Client: The target is the phage gp6-like head-tail connector protein from Eubacteriales: MENILSEVKLSLGLSSSDKDELLLSLIGRWAQRVLNHINEKQLPAELEYIVTELTIARYNQLGSEGLNSENSDGVNISYNTNLLSLYTKDLDKWIKDNKTQSNSRVRMRLI

The starting nanobody, numbered sequentially, is: DVQLVESGGGLVQPGGSLRLSCAASESISIGDLMAWYRQGPGEQRELVAVILGGHMIYRADSVKGRFTISRDNAKNMVYLLMSNLRPEDTAVYYCNRLGYGPWGQGTQVTVSS

Predicted structure:
Amino acid sequence: MENILSEVKLSLGLSSSDKDELLLSLIGRWAQRVLNHINEKQLPAELEYIVTELTIARYNQLGSEGLNSENSDGVNISYNTNLLSLYTKDLDKWIKDNKTQSNSRVRMRLI
Amino acid sequence: DVQLVESGGGLVQPGGSLRLSCAASESISIGDLMAWYRQGPGEQRELVAVILGGHMIYRADSVKGRFTISRDNAKNMVYLLMSNLRPEDTAVYYCNRLGYGPWGQGTQVTVSS
Repeated sequence: MENILSEVKLSLGLSSSDKDELLLSLIGRWAQRVLNHINEKQLPAELEYIVTELTIARYNQLGSEGLNSENSDGVNISYNTNLLSLYTKDLDKWIKDNKTQSNSRVRMRLI
Repeated sequence: DVQLVESGGGLVQPGGSLRLSCAASESISIGDLMAWYRQGPGEQRELVAVILGGHMIYRADSVKGRFTISRDNAKNMVYLLMSNLRPEDTAVYYCNRLGYGPWGQGTQVTVSS
């Protein structure tokens, strides 16, 4: 979590702690969604970039919400849904490469 | 509405250790971000550490390498293990969900020679 926060802040040009609670909240929510998708309890280091990129994207979206106060609620919902879907193939590939190998080893032991 | 009760504070010498405990009145979800905060004399409350699940952690730079946050969801507990304590760690320590509004009474930690 610490490394993700540092990378997010670097990308956003933030140097103070003023946004740390908001950013950690976003990181936590995206991390939980990724963990639920891959059915794991620990976020693999090779997937941390997904949480970083989703956090940056959501933070920038929150900053622009006041500019679009004419309010396209359906557009905002679609944008959030589409953010995670951009990484579905990456997540599914990780599952195939990491859980299929584990399942193969388990089957070999049992046979 | 979850009630959170902090305990385990006390008076300790510099270089000493304490373990703070946070007891929840009901189950804490695995997806909840649990946090320790502290407020020193005349200071604003500051974030000390955050945990998601059992292993995704954040610690403020001032406590890295000295403090460890952990949780036991089966017992509805969150812990802060503090080591190598310094006088500047003197504060009231609070446990809460990250960004949640209501605060408990906290637990006093005093580090003094």

Consultant: All structures and binding effects here are computed, not measured.

Client: Is binding enhanced by the candidate with Gly31→Glu, Leu52→Arg and Arg59→Lys?

Consultant: No, predicted binding is greatly diminished, and no reliable pose emerges. In the starting nanobody's CDR2 loop, Leu52 rests against target Met1 and Gly28, while Arg59 forms a salt bridge and backbone hydrogen bond with target Glu2. Lysine keeps that positive charge, so charging position 52 seems likelier to hurt, though all three change together.

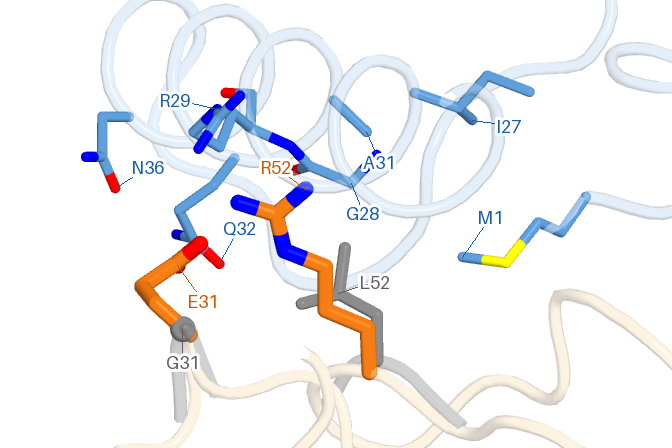
Leu52→Arg and Gly31→Glu on the earlier pose near target Met1, Gly28 and Gln32, with old side chains gray, new ones orange and target residues blue. Here and below, any dashes link polar atoms that lie close in one sampled model; a bond that most other predictions lack is treated as absent in the text.

Client: Against the baseline, do His55→Arg, Met56→Pro and Arg59→Tyr improve binding?

Consultant: No, modelled binding declines sharply, with no dependable pose. The baseline's His55 meets target Gln42, and its Met56 covers target Met1, Ala31 and Leu43. Proline lacks methionine's reach and may distort CDR2, while tyrosine cannot form a salt bridge.

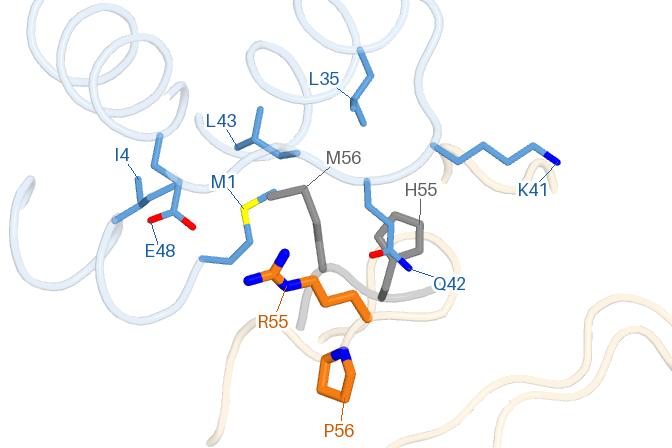
His55→Arg and Met56→Pro beside target Met1, Gln42 and Leu43.

Client: Gain, loss or no change from Ile57→Leu, Tyr58→Trp and Leu98→Asn?

Consultant: A large predicted loss, leaving the pose uncertain. The nanobody's Tyr58 lies against target Met1, Glu2, Leu5 and Leu24, and its Leu98, in CDR3, against target Glu21, Leu24 and Ser25. The first two substitutions keep their chemical character, whereas asparagine removes a hydrophobic contact, making it the likeliest culprit.

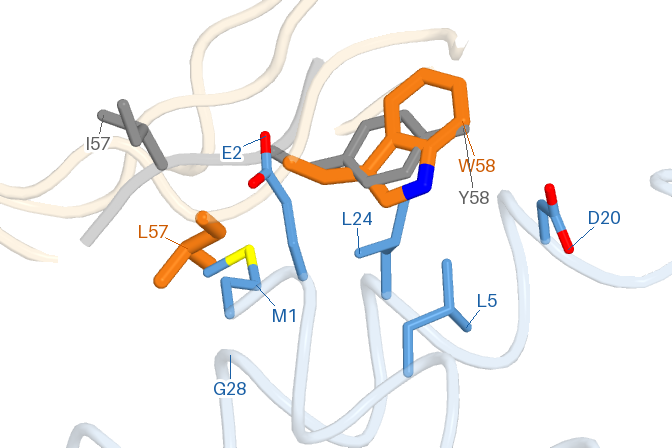
Tyr58→Trp and Ile57→Leu on the earlier pose near target Met1, Leu5 and Leu24.

Client: What consequence do Ile57→Gly and Leu98→Tyr have?

Consultant: Predicted binding becomes much weaker, without a convincing pose. Ile57 only brushes target Met1 and Glu2, but glycine could loosen CDR2. Tyrosine may also be too bulky where leucine fits against the target helix.

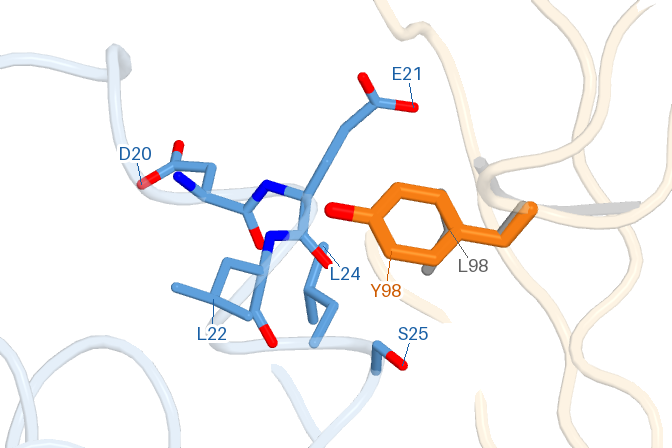
Leu98→Tyr on the earlier pose near target Glu21, Leu24 and Ser25.

Client: Do Gly31→Leu and Leu33→Tyr make a weaker binder?

Consultant: Yes, far weaker by prediction, and no pose is trustworthy. In CDR1, Gly31 skims target Gln32 and Leu33 sits on target Ser25 and Gly28. Such small residues let the helix come close, so added bulk may push it away.

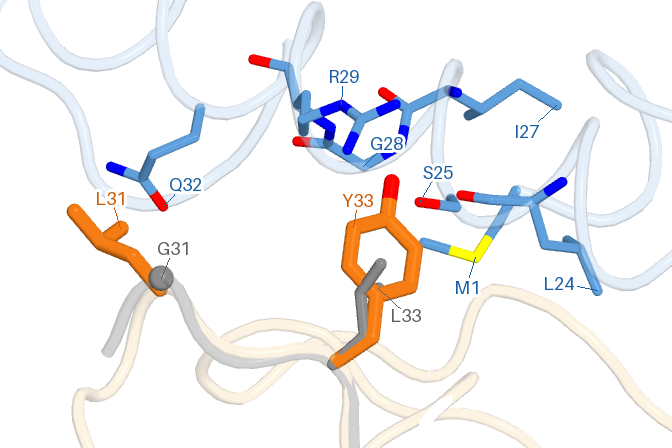
Leu33→Tyr and Gly31→Leu on the earlier pose near target Ser25, Gly28 and Gln32.

Client: Is binding enhanced by Val50→Ala and Tyr58→Glu?

Consultant: No, it is expected to fall steeply, and the pose is unresolved. Val50 makes little target contact. Glutamate, however, replaces a ring on the target's leucines with a negative charge near target Glu2, plausibly trading packing for repulsion.

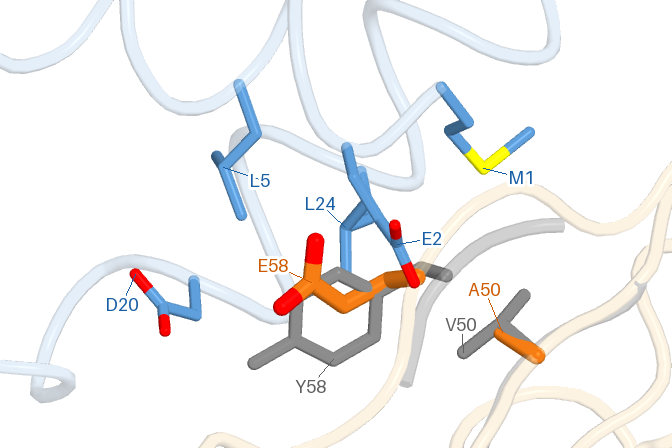
Tyr58→Glu and Val50→Ala on the earlier pose near target Glu2, Leu5 and Leu24.

Client: Does the candidate with Met56→Leu, Tyr58→Phe and Gly99→Leu improve on the baseline?

Consultant: No, predicted binding is on a par. Phe58 keeps all of tyrosine's partners, suggesting the hydroxyl is dispensable. Leu56 loosens the hold on target Met1, Ala31 and Leu43, while Leu99 presses on target Glu21, which glycine only grazes. These effects may cancel, and the baseline stays.

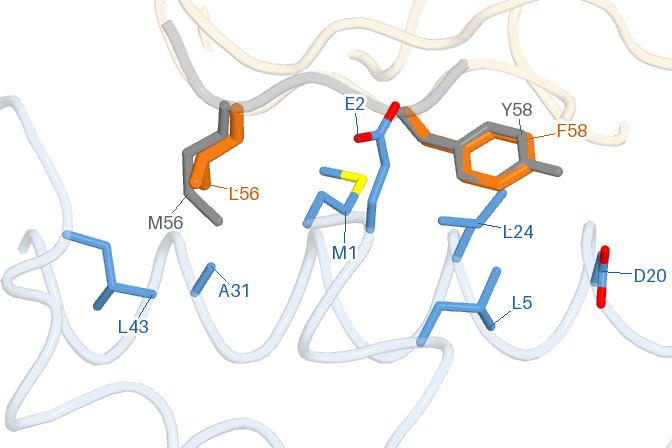
Tyr58→Phe and Met56→Leu beside target Met1, Leu5, Leu24 and Leu43.

Client: Gain, loss or no change from Met56→Pro and Tyr58→Lys?

Consultant: A heavy computed loss, with no credible pose. Both nanobody residues normally cover target Met1. Lysine might pair with the target's acidic residues, but it lacks a ring's broad face, and proline may compound the damage.

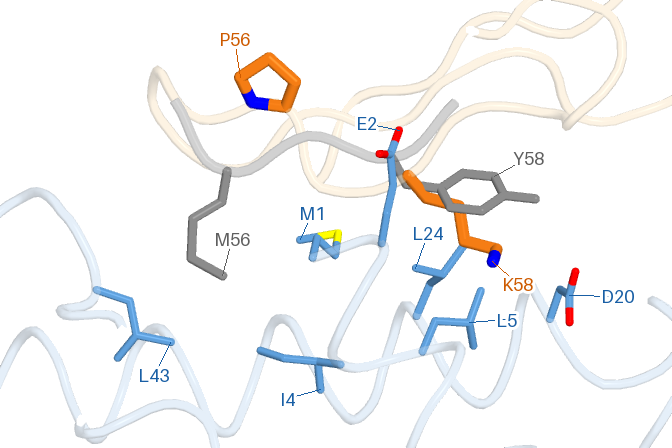
Tyr58→Lys and Met56→Pro on the earlier pose near target Met1, Glu2 and Leu24.

Client: What follows from Leu33→Thr, Ile57→Phe and Leu98→Gln?

Consultant: Binding becomes much weaker in the prediction, which settles on no pose. Both leucines flanking target Ser25 turn polar, probably weakening the grip on that helix. The phenylalanine's share is unclear.

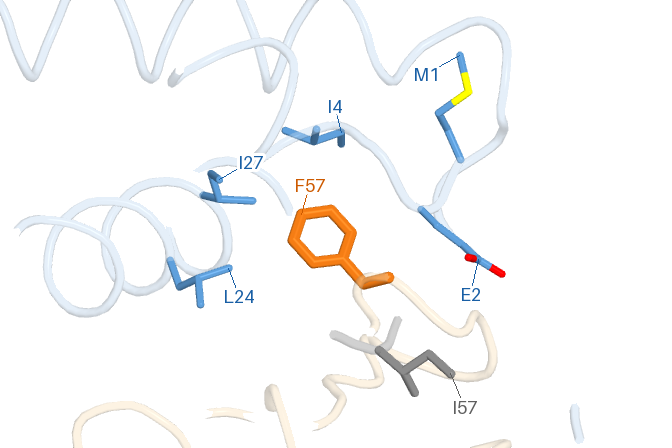
Ile57→Phe beside target Met1, Glu2 and Leu24.

Client: Is the binder weaker with Leu52→Lys and His55→Arg?

Consultant: Yes, predicted to be far weaker, with no secure pose. Leu52's partners, target Met1 and Gly28, offer lysine no countercharge, and arginine brings a positive charge toward target Lys41. Either could be costly.

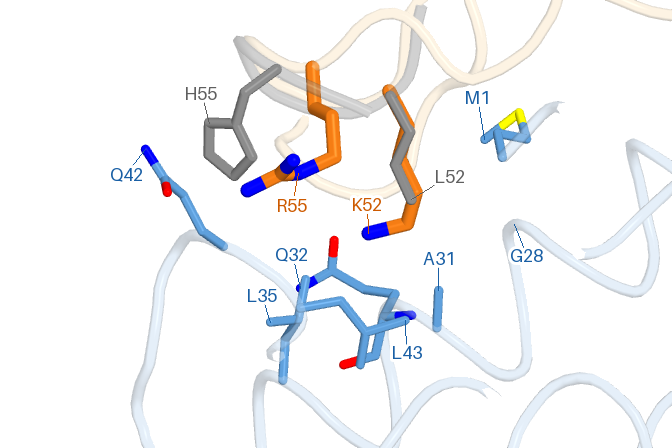
Leu52→Lys and His55→Arg on the earlier pose near target Met1, Gly28 and Gln42.

Client: Do Leu52→Gln and Met56→Phe enhance binding?

Consultant: No, modelled binding is greatly diminished. Gln52 hydrogen-bonds to the backbone of target Gly28, but Phe56 lies on target Glu2 instead of methionine's hydrophobic partners. Tyr58 loses target Met1 and Glu2, and Arg59 loses its backbone hydrogen bond. One new polar contact apparently cannot repay all that.

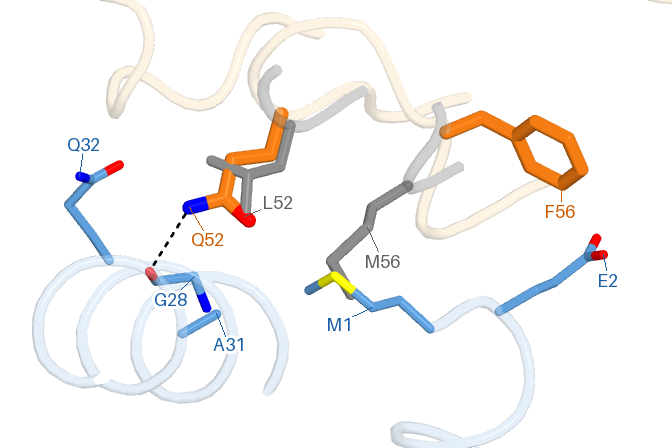
Met56→Phe and Leu52→Gln near target Met1, Glu2 and Gly28, with the old binder laid onto the new pose.

Client: Compared with the baseline, is binding improved by His55→Thr, Met56→Pro and Arg59→Tyr?

Consultant: No, predicted binding declines sharply. Thr55 hardly reaches target Lys41 and Gln42, Pro56 just skims target Met1, and Tyr59 touches target Glu2 without a salt bridge. Ile57 gains target Met1, but Tyr58 and Leu98 both shed contacts, suggesting the disruption spreads beyond the substituted sites.

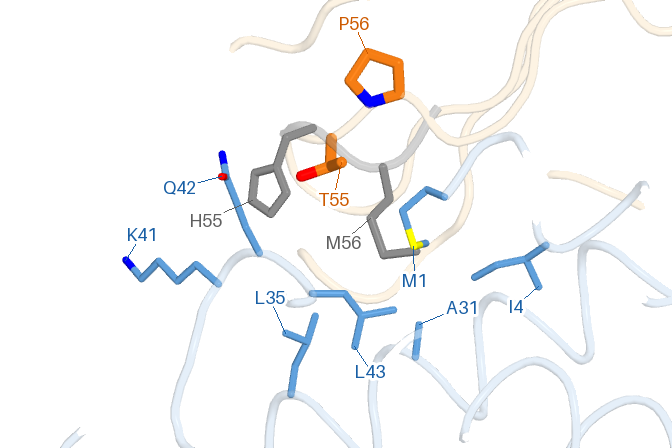
Met56→Pro and His55→Thr beside target Met1, Lys41 and Gln42.

Client: Gain, loss or no change from Leu52→Phe, Tyr58→Leu and Leu98→Phe?

Consultant: A large predicted loss, and the pose is doubtful. All three new residues are hydrophobic, so shape probably matters: rings may crowd the target helix near Gly28 and Ser25, while leucine covers less than the nanobody's Tyr58.

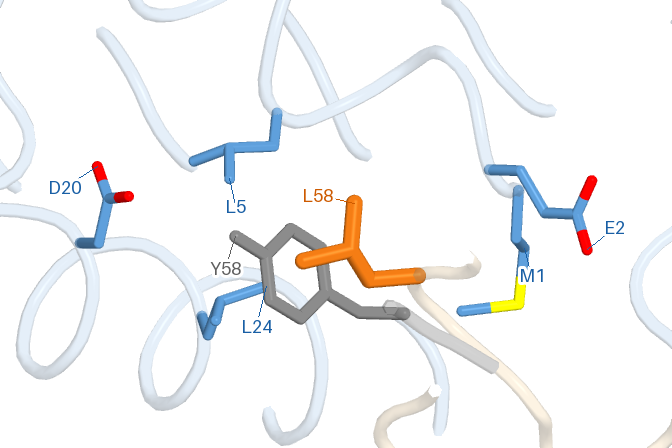
Tyr58→Leu beside target Met1, Leu5 and Leu24.

Client: What do Ile30→Gln, Tyr58→Trp and Gly99→Leu do to binding?

Consultant: Predicted binding becomes stronger, and this candidate becomes the baseline. Trp58 meets tyrosine's four partners with a larger ring, Leu99 packs against target Glu21 and Ser25, and Gln30, like isoleucine, only brushes target Gln32. Extra buried surface is a plausible cause, though no substitution is isolated. Tryptophan's earlier poor showing probably reflects its companions.

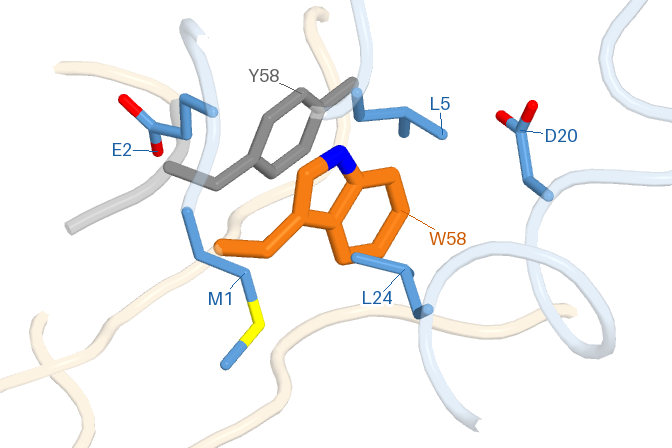
Tyr58→Trp beside target Met1, Glu2, Leu5 and Leu24.

Client: Do Gly31→Tyr, Leu33→Ile and Leu98→Val weaken this binder?

Consultant: Yes, greatly, according to the prediction. Tyr31 gains packing on target Gln32 and Ile33 keeps leucine's partners, but Val98 retains only target Glu21, and Leu99 loses target Ser25. Valine seems too short to reach target Leu24 and Ser25.

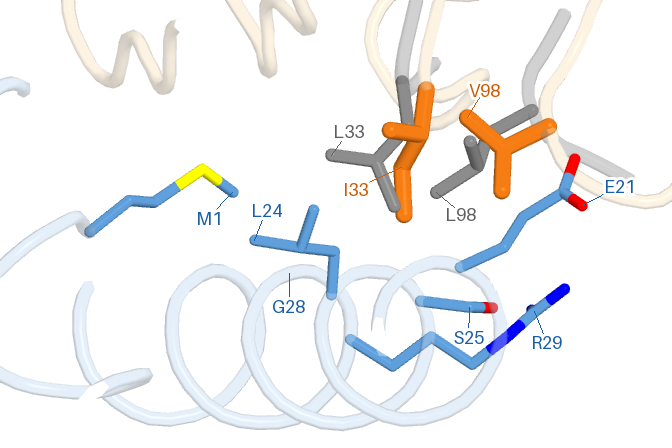
Leu33→Ile and Leu98→Val beside target Glu21, Leu24, Ser25 and Gly28.

Client: Is binding enhanced by Gln30→Leu and His55→Met?

Consultant: Yes, predicted binding is enhanced, and both substitutions join the baseline. Met55 keeps target Gln42 and adds Met1 and Leu43, as suits a flexible hydrophobic chain. The nanobody's Met56 gives up its packing, while Leu52 gains target Gln32 and Ile57 gains target Met1. Leu30 has no lasting target contact, so the rearranged CDR2 is the likelier explanation.

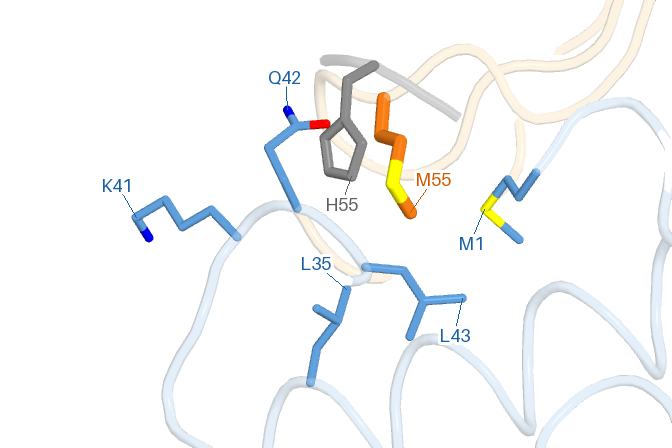
His55→Met beside target Met1, Gln42 and Leu43.

Client: Do Val50→Gly and Ile57→Thr improve on that baseline?

Consultant: No, computed binding declines steeply. Gly50 loses a faint contact with target Leu24, and Thr57 only grazes target Met1 and Glu2. Met56 recovers its old partners, but Leu33 leaves target Ser25 and Gly28, and Leu52 leaves target Gln32. The original residues may support their neighbors' positions.

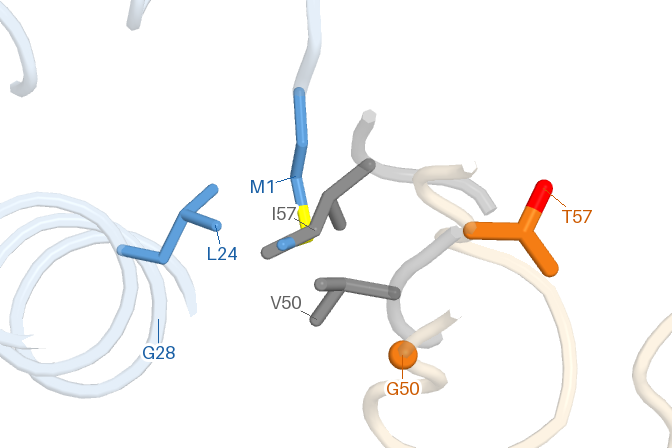
Ile57→Thr and Val50→Gly beside target Met1, Leu24 and Gly28.

Client: Gain, loss or no change from Leu52→Gln, Met55→Arg and Trp58→Lys?

Consultant: A large predicted loss, with no reliable pose. Three hydrophobic contacts turn polar or charged, probably sacrificing Leu52's packing on target Gly28, Ala31 and Gln32, Met55's on target Met1 and Leu43, and Trp58's on target Leu5 and Leu24.

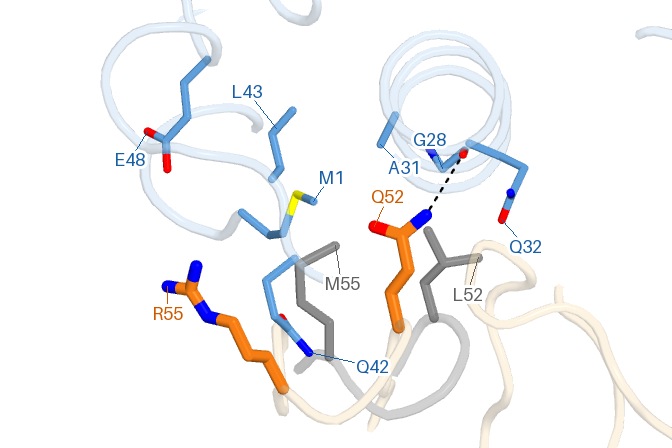
Met55→Arg and Leu52→Gln beside target Met1, Gly28, Gln42 and Leu43.

Client: Which design is best overall?

Consultant: The one carrying Ile30→Leu, His55→Met, Tyr58→Trp and Gly99→Leu. It is predicted to bind far better than the start, with a confidently modelled interface: DVQLVESGGGLVQPGGSLRLSCAASESISLGDLMAWYRQGPGEQRELVAVILGGMMIWRADSVKGRFTISRDNAKNMVYLLMSNLRPEDTAVYYCNRLLYGPWGQGTQVTVSS

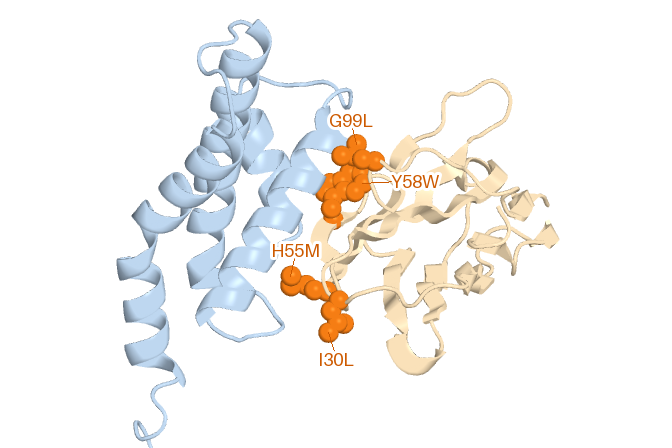
The final complex, with the target pale blue, the binder pale orange and side chains that differ from the start as orange spheres.

Client: What does this target want from a binder?

Consultant: The predictions favor closely fitted hydrophobic side chains. Nanobody leucines at 33, 52, 98 and 99 follow the target's helical surface from Glu21 to Gln32. An aromatic ring at 58, tryptophan in the best design, covers target Leu5 and Leu24. Met55 reaches target Met1, Gln42 and Leu43, with Ile57 also on Met1. Two polar contacts complete the interface: Arg59's salt bridge to target Glu2, and framework Tyr37's hydrogen bond to target Glu21.

They disfavor charge at 52, 55 or 58, proline at 56, shrinking Val50 or Ile57, enlarging Gly31, and swapping Leu33, Leu52 or Leu98 for polar, aromatic or beta-branched residues. Every candidate combines substitutions, so these preferences are inferred from patterns.